Designing a minibinder for Hikeshi

The target is human protein Hikeshi (HIKESHI): MFGCLVAGRLVQTAAQQVAEDKFVFDLPDYESINHVVVFMLGTIPFPEGMGGSVYFSYPDSNGMPVWQLLGFVTNGKPSAIFKISGLKSGEGSQHPFGAMNIVRTPSVAQIGISVELLDSMAQQTPVGNAAVSSVDSFTQFTQKMLDNFYNFASSFAVSQAQMTPSPSEMFIPANVVLKWYENFQRRLAQNPLFW

The starting binder is: SVEELAEEIRLALQYVQRIYERAKKLLEQGDVEKALRRLQLAYKWAKIALERAQELGLTELIEEAQELIQQIEELMEKIRESQ

The two are predicted to dock like this:
Amino acid sequence: MFGCLVAGRLVQTAAQQVAEDKFVFDLPDYESINHVVVFMLGTIPFPEGMGGSVYFSYPDSNGMPVWQLLGFVTNGKPSAIFKISGLKSGEGSQHPFGAMNIVRTPSVAQIGISVELLDSMAQQTPVGNAAVSSVDSFTQFTQKMLDNFYNFASSFAVSQAQMTPSPSEMFIPANVVLKWYENFQRRLAQNPLFW
Amino acid sequence: SVEELAEEIRLALQYVQRIYERAKKLLEQGDVEKALRRLQLAYKWAKIALERAQELGLTELIEEAQELIQQIEELMEKIRESQ
Repeated sequence: MFGCLVAGRLVQTAAQQVAEDKFVFDLPDYESINHVVVFMLGTIPFPEGMGGSVYFSYPDSNGMPVWQLLGFVTNGKPSAIFKISGLKSGEGSQHPFGAMNIVRTPSVAQIGISVELLDSMAQQTPVGNAAVSSVDSFTQFTQKMLDNFYNFASSFAVSQAQMTPSPSEMFIPANVVLKWYENFQRRLAQNPLFW
Repeated sequence: SVEELAEEIRLALQYVQRIYERAKKLLEQGDVEKALRRLQLAYKWAKIALERAQELGLTELIEEAQELIQQIEELMEKIRESQ
């Protein structure tokens, strides 16, 4: 049904059902997260006339959850990228005395998905700075991840003259990594949703 | 893989089962309108899960989905008869 992706983390595909029509993913160490992707896995869609309202929840200074509407996913728009970096600033940066007077809260936030009628969702207004163009922003995010991976992997490349024959060790030639990177970039540019 | 698709279908049927159980509790509390809304949601997803299981030939999931659909239909019919 639902997926949740943060850069540099494993994709989450098994949402916790917290109510009959509400599903959550935990985001540990959420203060280090700038963007989150929420998407439909593709086998089980929303029922006809329904969609998902996507919320971000973080613990306030009292440890109580604060829920903010990020936006929506639907069968017609099955993925979206949300910027959450600006939404978590109120806990520790906007209230200098409030943060000092309170026992530290857990650093776990949640992404919530509420399954609702499309007509009900149309009456809701997301927080103003969370919405990002799902296609263009996801493409840019993926590009930056790919560039980072390529630069990291390339720093460990060895020439054939430096390799020792060892049946227990396997080496990846740097050109294989580059070829994979170039192929992935081309496919993504042709179809940003091929993934 | 077929196993990953089966896992998604299985998880969806677990969600439907929990919705069905919630609907039964709402009926015990006398909240018929909320119970029927839950059953209609459960029914729609169970039918989708059945269709996907049939497309993949997943016999055990087909049987699970059919049993759950029957339970939902029986409960909705009981509601209509009590109105």

Nothing here is measured; every structure and every effect on binding is a model's prediction.

Q: Binder residues Q14 and R37 have no steady contact with the target. Is Q to E at position 14, with R to M at position 37, expected to enhance or reduce affinity?

A: It is expected to reduce it, so the starting sequence remains the working design. E14 only grazes target Q17 and M37 finds no partner, leaving the loss unexplained.

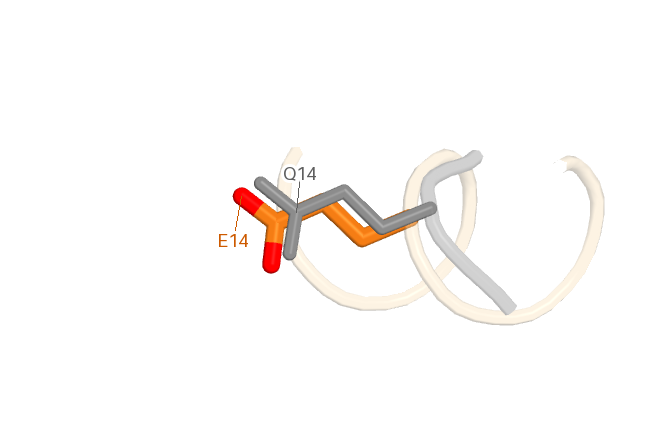
Q to E at position 14, old side chain gray and new one orange, with no target residue (blue in other close-ups) near enough to draw. Only one of the repeated predictions is pictured each time, with dashes for its possible hydrogen bonds; some don't hold up in repeat predictions, and the text doesn't count them.

Q: Binder I19 rests against target E20. Does predicted binding rise after I to M at position 19, with Q to E at the noncontacting position 14?

A: No, it falls, and the variant is dropped. M19 still meets target E20, but binder W45 loses its hydrogen bond to the backbone of target P45. That may contribute, though either substitution could be responsible.

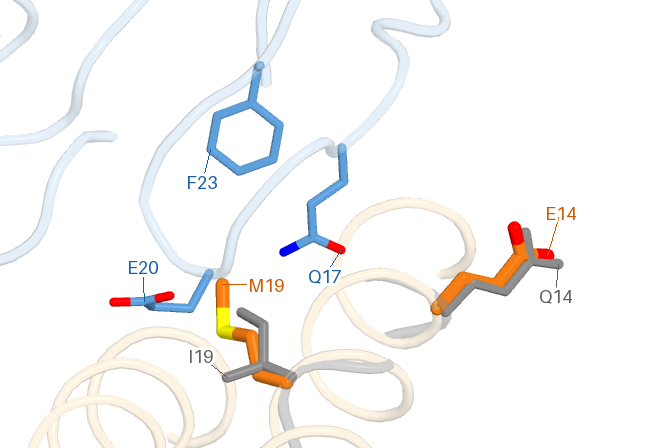
I to M at position 19 and Q to E at position 14, overlaid on the new pose, with target Q17, E20 and F23.

Q: Is predicted binding impaired by Q to Y at position 14 alone, where the glutamine has no steady target partner?

A: Not at all; it is enhanced, and Y14 enters the working design. The tyrosine makes no lasting contact either, but binder R18 gains a hydrogen bond to the backbone of target Q17, and binder L41 meets target E20. The benefit is probably indirect.

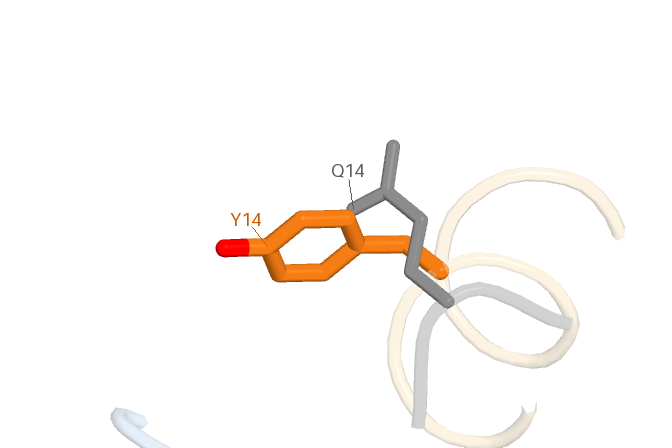
Q to Y at position 14, with no target residue near enough to draw.

Q: Binder E8 hydrogen-bonds to the backbone of target M1, T43 and I44. Binder A12 sits against target M1 and I44, while binder L5 grazes target T43. Do L to T at position 5, E to I at position 8 and A to F at position 12 do anything to binding?

A: Yes, they are predicted to weaken it greatly, and none is kept. The binder can no longer be placed with confidence. Isoleucine cannot make glutamate's side-chain hydrogen bonds, and phenylalanine may be too large for alanine's space, but the effects are not separated.

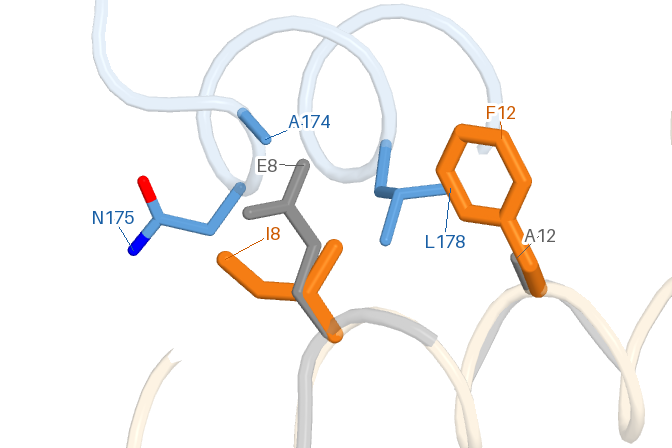
E to I at position 8 and A to F at position 12, overlaid on the new pose, with target A174, N175 and L178.

Q: Neither Y14 nor E51 of the binder steadily touches the target. Is a variant with Y to E at position 14 and E to Y at position 51 likely to gain or lose affinity?

A: It is predicted to lose a great deal, so the working design stands. Neither new residue engages the target, and the contacts offer no explanation.

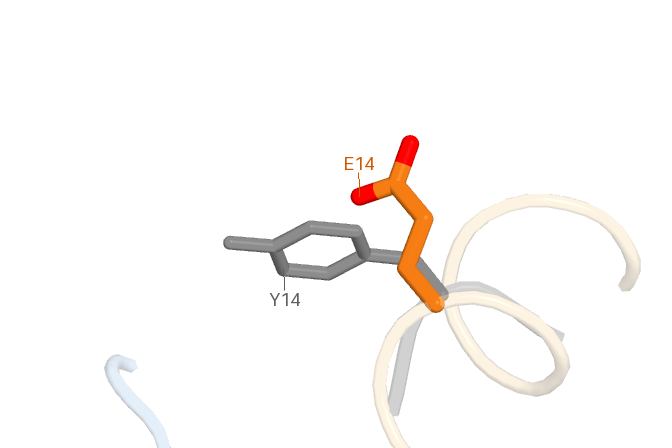
Y to E at position 14, with no target residue close enough to show.

Q: Binder K44 lies against target P47. Is K to M at position 44, with Y to E at the noncontacting position 14, bad news for binding?

A: Yes, it is predicted to be bad news, and both are discarded. M44 keeps the proline contact, but binder R18 loses its hydrogen bond to target Q17, and binder L41 leaves target E20. Both contacts arrive with Y14, so its removal may matter more than the methionine.

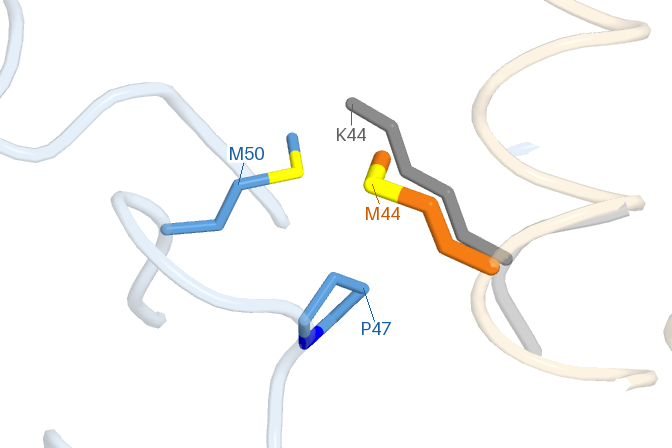
K to M at position 44, with target P47 and M50.

Q: Binder Y14 has no steady target partner. Is Y to E at position 14, by itself, expected to enhance or reduce affinity?

A: It is expected to reduce it, so Y14 stays. E14 also lacks a partner, and binder L41 loses contact with target D21. The effect seems indirect, and it could account for some of the loss in the previous two variants.

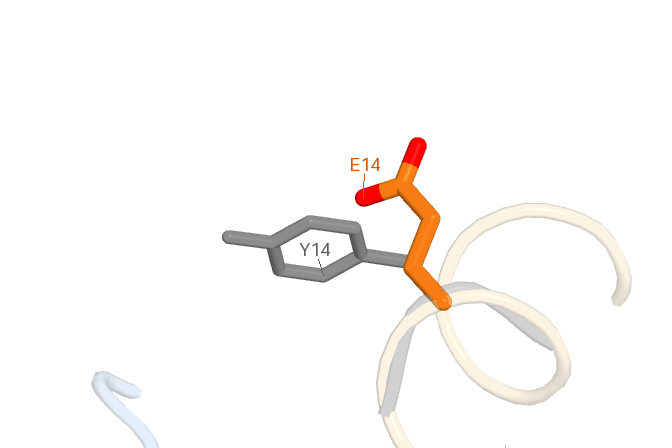
Y to E at position 14, with no target residue in drawing range.

Q: Binder L11 touches target A14, binder R38 forms a salt bridge with target E20, and binder Y14 and K34 have no steady partners. Does predicted binding rise after L to R at position 11, Y to E at position 14, K to E at position 34 and R to A at position 38?

A: Yes, it rises sharply, and all four enter the working design. R11 keeps the contact with target A14 and adds a hydrogen bond to the backbone of target T13, which leucine's side chain cannot do. A38 only brushes target E20, and binder R22 takes over the salt bridge. E14 and E34 make no steady contact, and binder R18 loses its bond to target Q17. The new polar contacts plausibly outweigh the cost of E14, though no single substitution can take the credit.

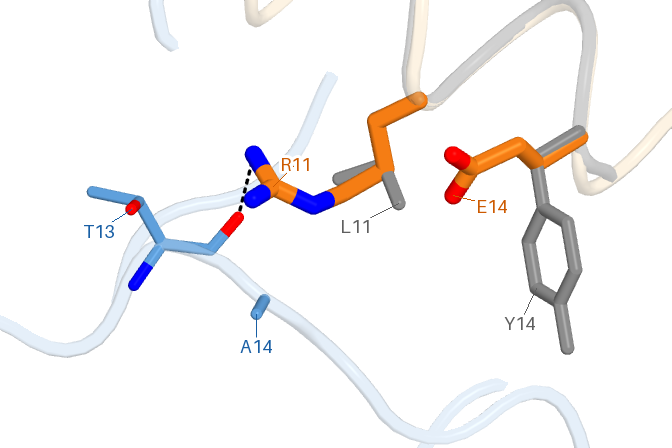
L to R at position 11 and Y to E at position 14, with target T13 and A14.

Q: Binder R52 lies against target T43 and I44 and hydrogen-bonds to the backbone of the former. Is predicted binding impaired by R to Q at position 52, with E to K at the noncontacting position 34?

A: No, it is roughly preserved, and the working design is unchanged. Q52 keeps the packing without the hydrogen bond, K34 grazes target E20, and binder L41 loses touch with that glutamate. The bond appears dispensable, unless K34 compensates.

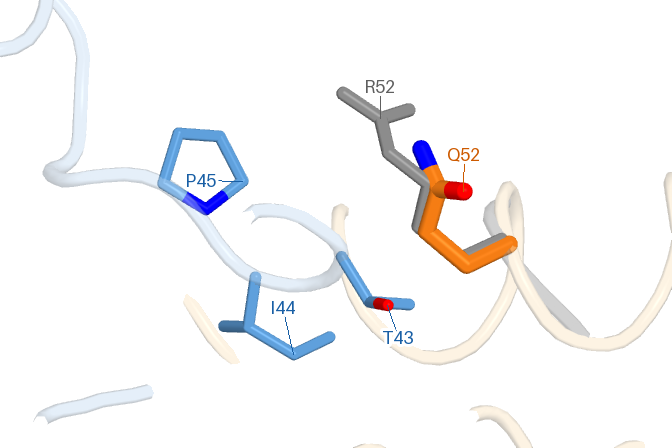
R to Q at position 52, with target T43, I44 and P45.

Q: Binder A12 nestles against target M1 and I44. Does A to G at position 12, with E to K at the noncontacting position 34, do anything to binding?

A: Yes, it weakens predicted binding slightly, and the pair is dropped. G12 scarcely reaches those two residues, and K34 has no steady partner. Binder E8 also loses its packing against both, and binder L41 leaves target E20. Alanine's methyl group probably fills a small hydrophobic space that glycine leaves empty.

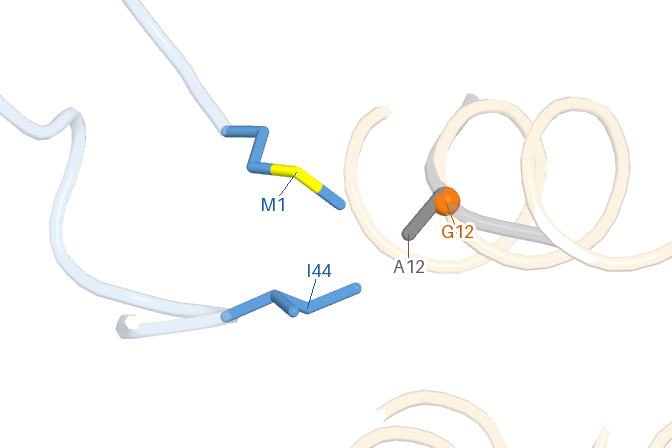
A to G at position 12, with target M1 and I44.

Q: Binder L5 grazes target T43, while binder L26 and E34 make no steady contact. Is a variant with L to R at position 5, L to R at position 26 and E to K at position 34 likely to gain or lose affinity?

A: It is predicted to gain, and it becomes the working design. R26 forms a salt bridge with target E20, which binder L41 no longer touches. R5 still only grazes target T43, and K34 has no partner. The new charge pair is the likeliest cause, although it is not tested alone.

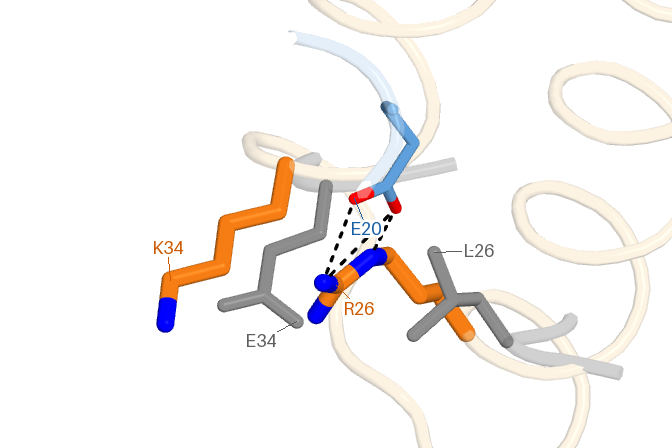
L to R at position 26 and E to K at position 34, with target E20.

Q: Binder E4 has no steady partner, and binder R5 brushes target T43. Are E to Y at position 4 and R to L at position 5 bad news for binding?

A: They are predicted to be neither good nor bad, so the working design stands. Y4 finds no partner, and L5 touches target T43 just as lightly. This suggests that R5 adds little to the preceding gain.

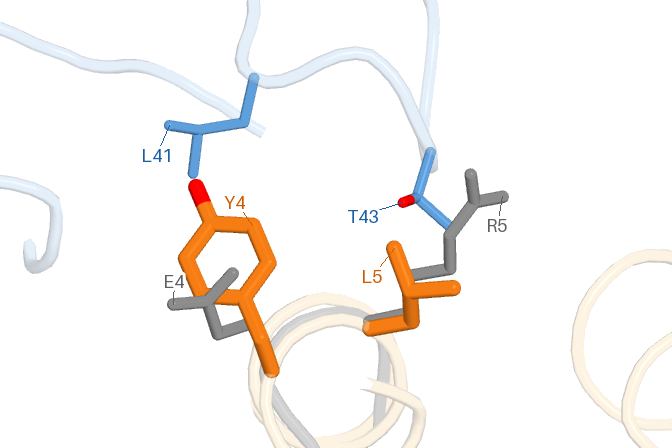
R to L at position 5 and E to Y at position 4, with target L41 and T43.

Q: Binder Y15 sits against target M1, Q17 and F23 and hydrogen-bonds to the backbone of target A15. Binder R5 grazes target T43, and binder R26 pairs with target E20. Are R to L at position 5, Y to W at position 15 and R to L at position 26 expected to enhance or reduce affinity?

A: They are expected to reduce it greatly, and none is kept. W15 retains the packing but not the hydrogen bond, L26 gives up the salt bridge, and binder E8 loses its bonds to the backbone of target M1 and I44. Extra packing by binder L5, L41, W45 and I48 does not make up for this. The larger ring, lacking tyrosine's hydroxyl, may shift the first helix, though the lost charge pair could share the blame.

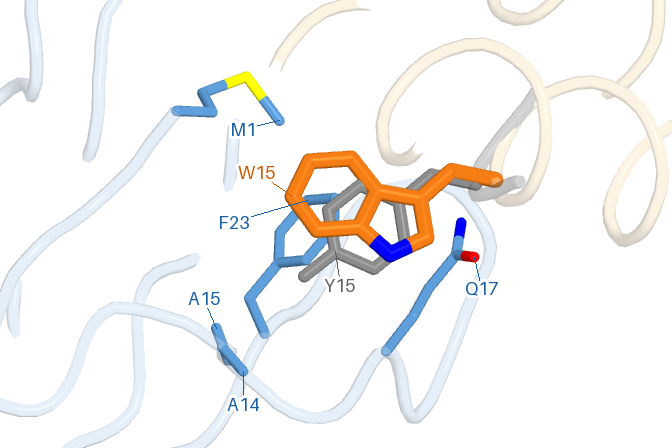
Y to W at position 15, with target M1, A14, A15, Q17 and F23.

Q: Binder R22 now lies against target A19 and E20, binder R26 pairs with that glutamate, and binder R5 brushes target T43. Does predicted binding rise after R to L at position 5, R to H at position 22 and R to L at position 26?

A: No, it falls, and the arginines stay. H22 hardly reaches target E20, L26 has no partner, and L5 remains marginal. Removing two long, positive side chains beside an acidic residue is the probable cause.

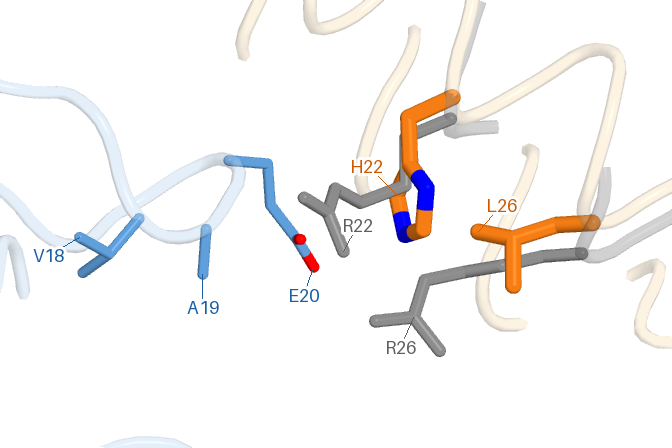
R to H at position 22 and R to L at position 26, with target V18, A19 and E20.

Q: Binder W45, on the second helix, contacts target M1, F23, P47 and V115 and hydrogen-bonds to the backbone of target P45. Binder I9 touches target T43, and binder S1 has no partner. Is predicted binding impaired by S to N at position 1, I to Y at position 9 and W to I at position 45?

A: Yes, severely, and the variant is dropped. Its placement is too uncertain to assign contacts. Isoleucine lacks tryptophan's broad ring and hydrogen-bond donor, a plausible cause, although crowding by Y9 could contribute.

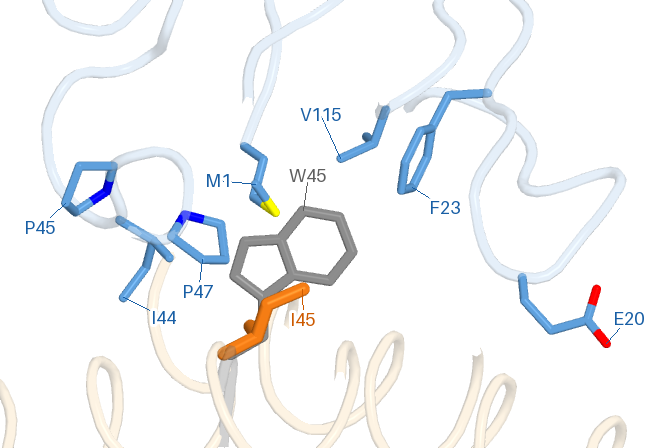
W to I at position 45, with target M1, F23, P45, P47 and V115 among those drawn.

The best design overall, predicted to bind far better than the start, is: SVEERAEEIRRALEYVQRIYERAKKRLEQGDVEKALRALQLAYKWAKIALERAQELGLTELIEEAQELIQQIEELMEKIRESQ

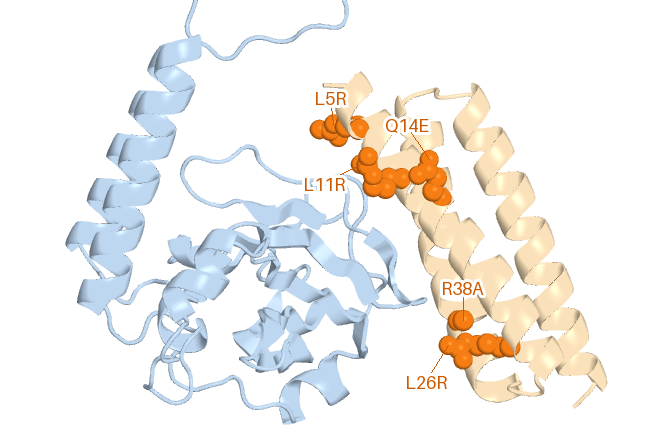
The final complex, target pale blue and binder pale orange, with side chains that differ from the start as orange spheres.

This design carries the new residues R5, R11, E14, R26 and A38. The predictions favor a binder that covers the hydrophobic patch around target M1, F23, I44 and P47 while hydrogen-bonding to nearby loop backbone. On the binder, that means glutamate at position 8, a small alanine at 12, tyrosine at 15 and tryptophan at 45, supported by I9 and I48. They also favor arginine at 11 to reach the backbone of target T13, and long, positive side chains at 22 and 26 beside target E20. These preferences are inferred from combined substitutions.

Binder positions 4, 5 and 52 look more tolerant. At position 14, single substitutions favor tyrosine over glutamine or glutamate, even though the best design carries glutamate. The predictions disfavor variants that put bulk or glycine at position 12, remove the hydrogen bonds made by E8, Y15 or W45, or strip the positive charge from positions 22 and 26.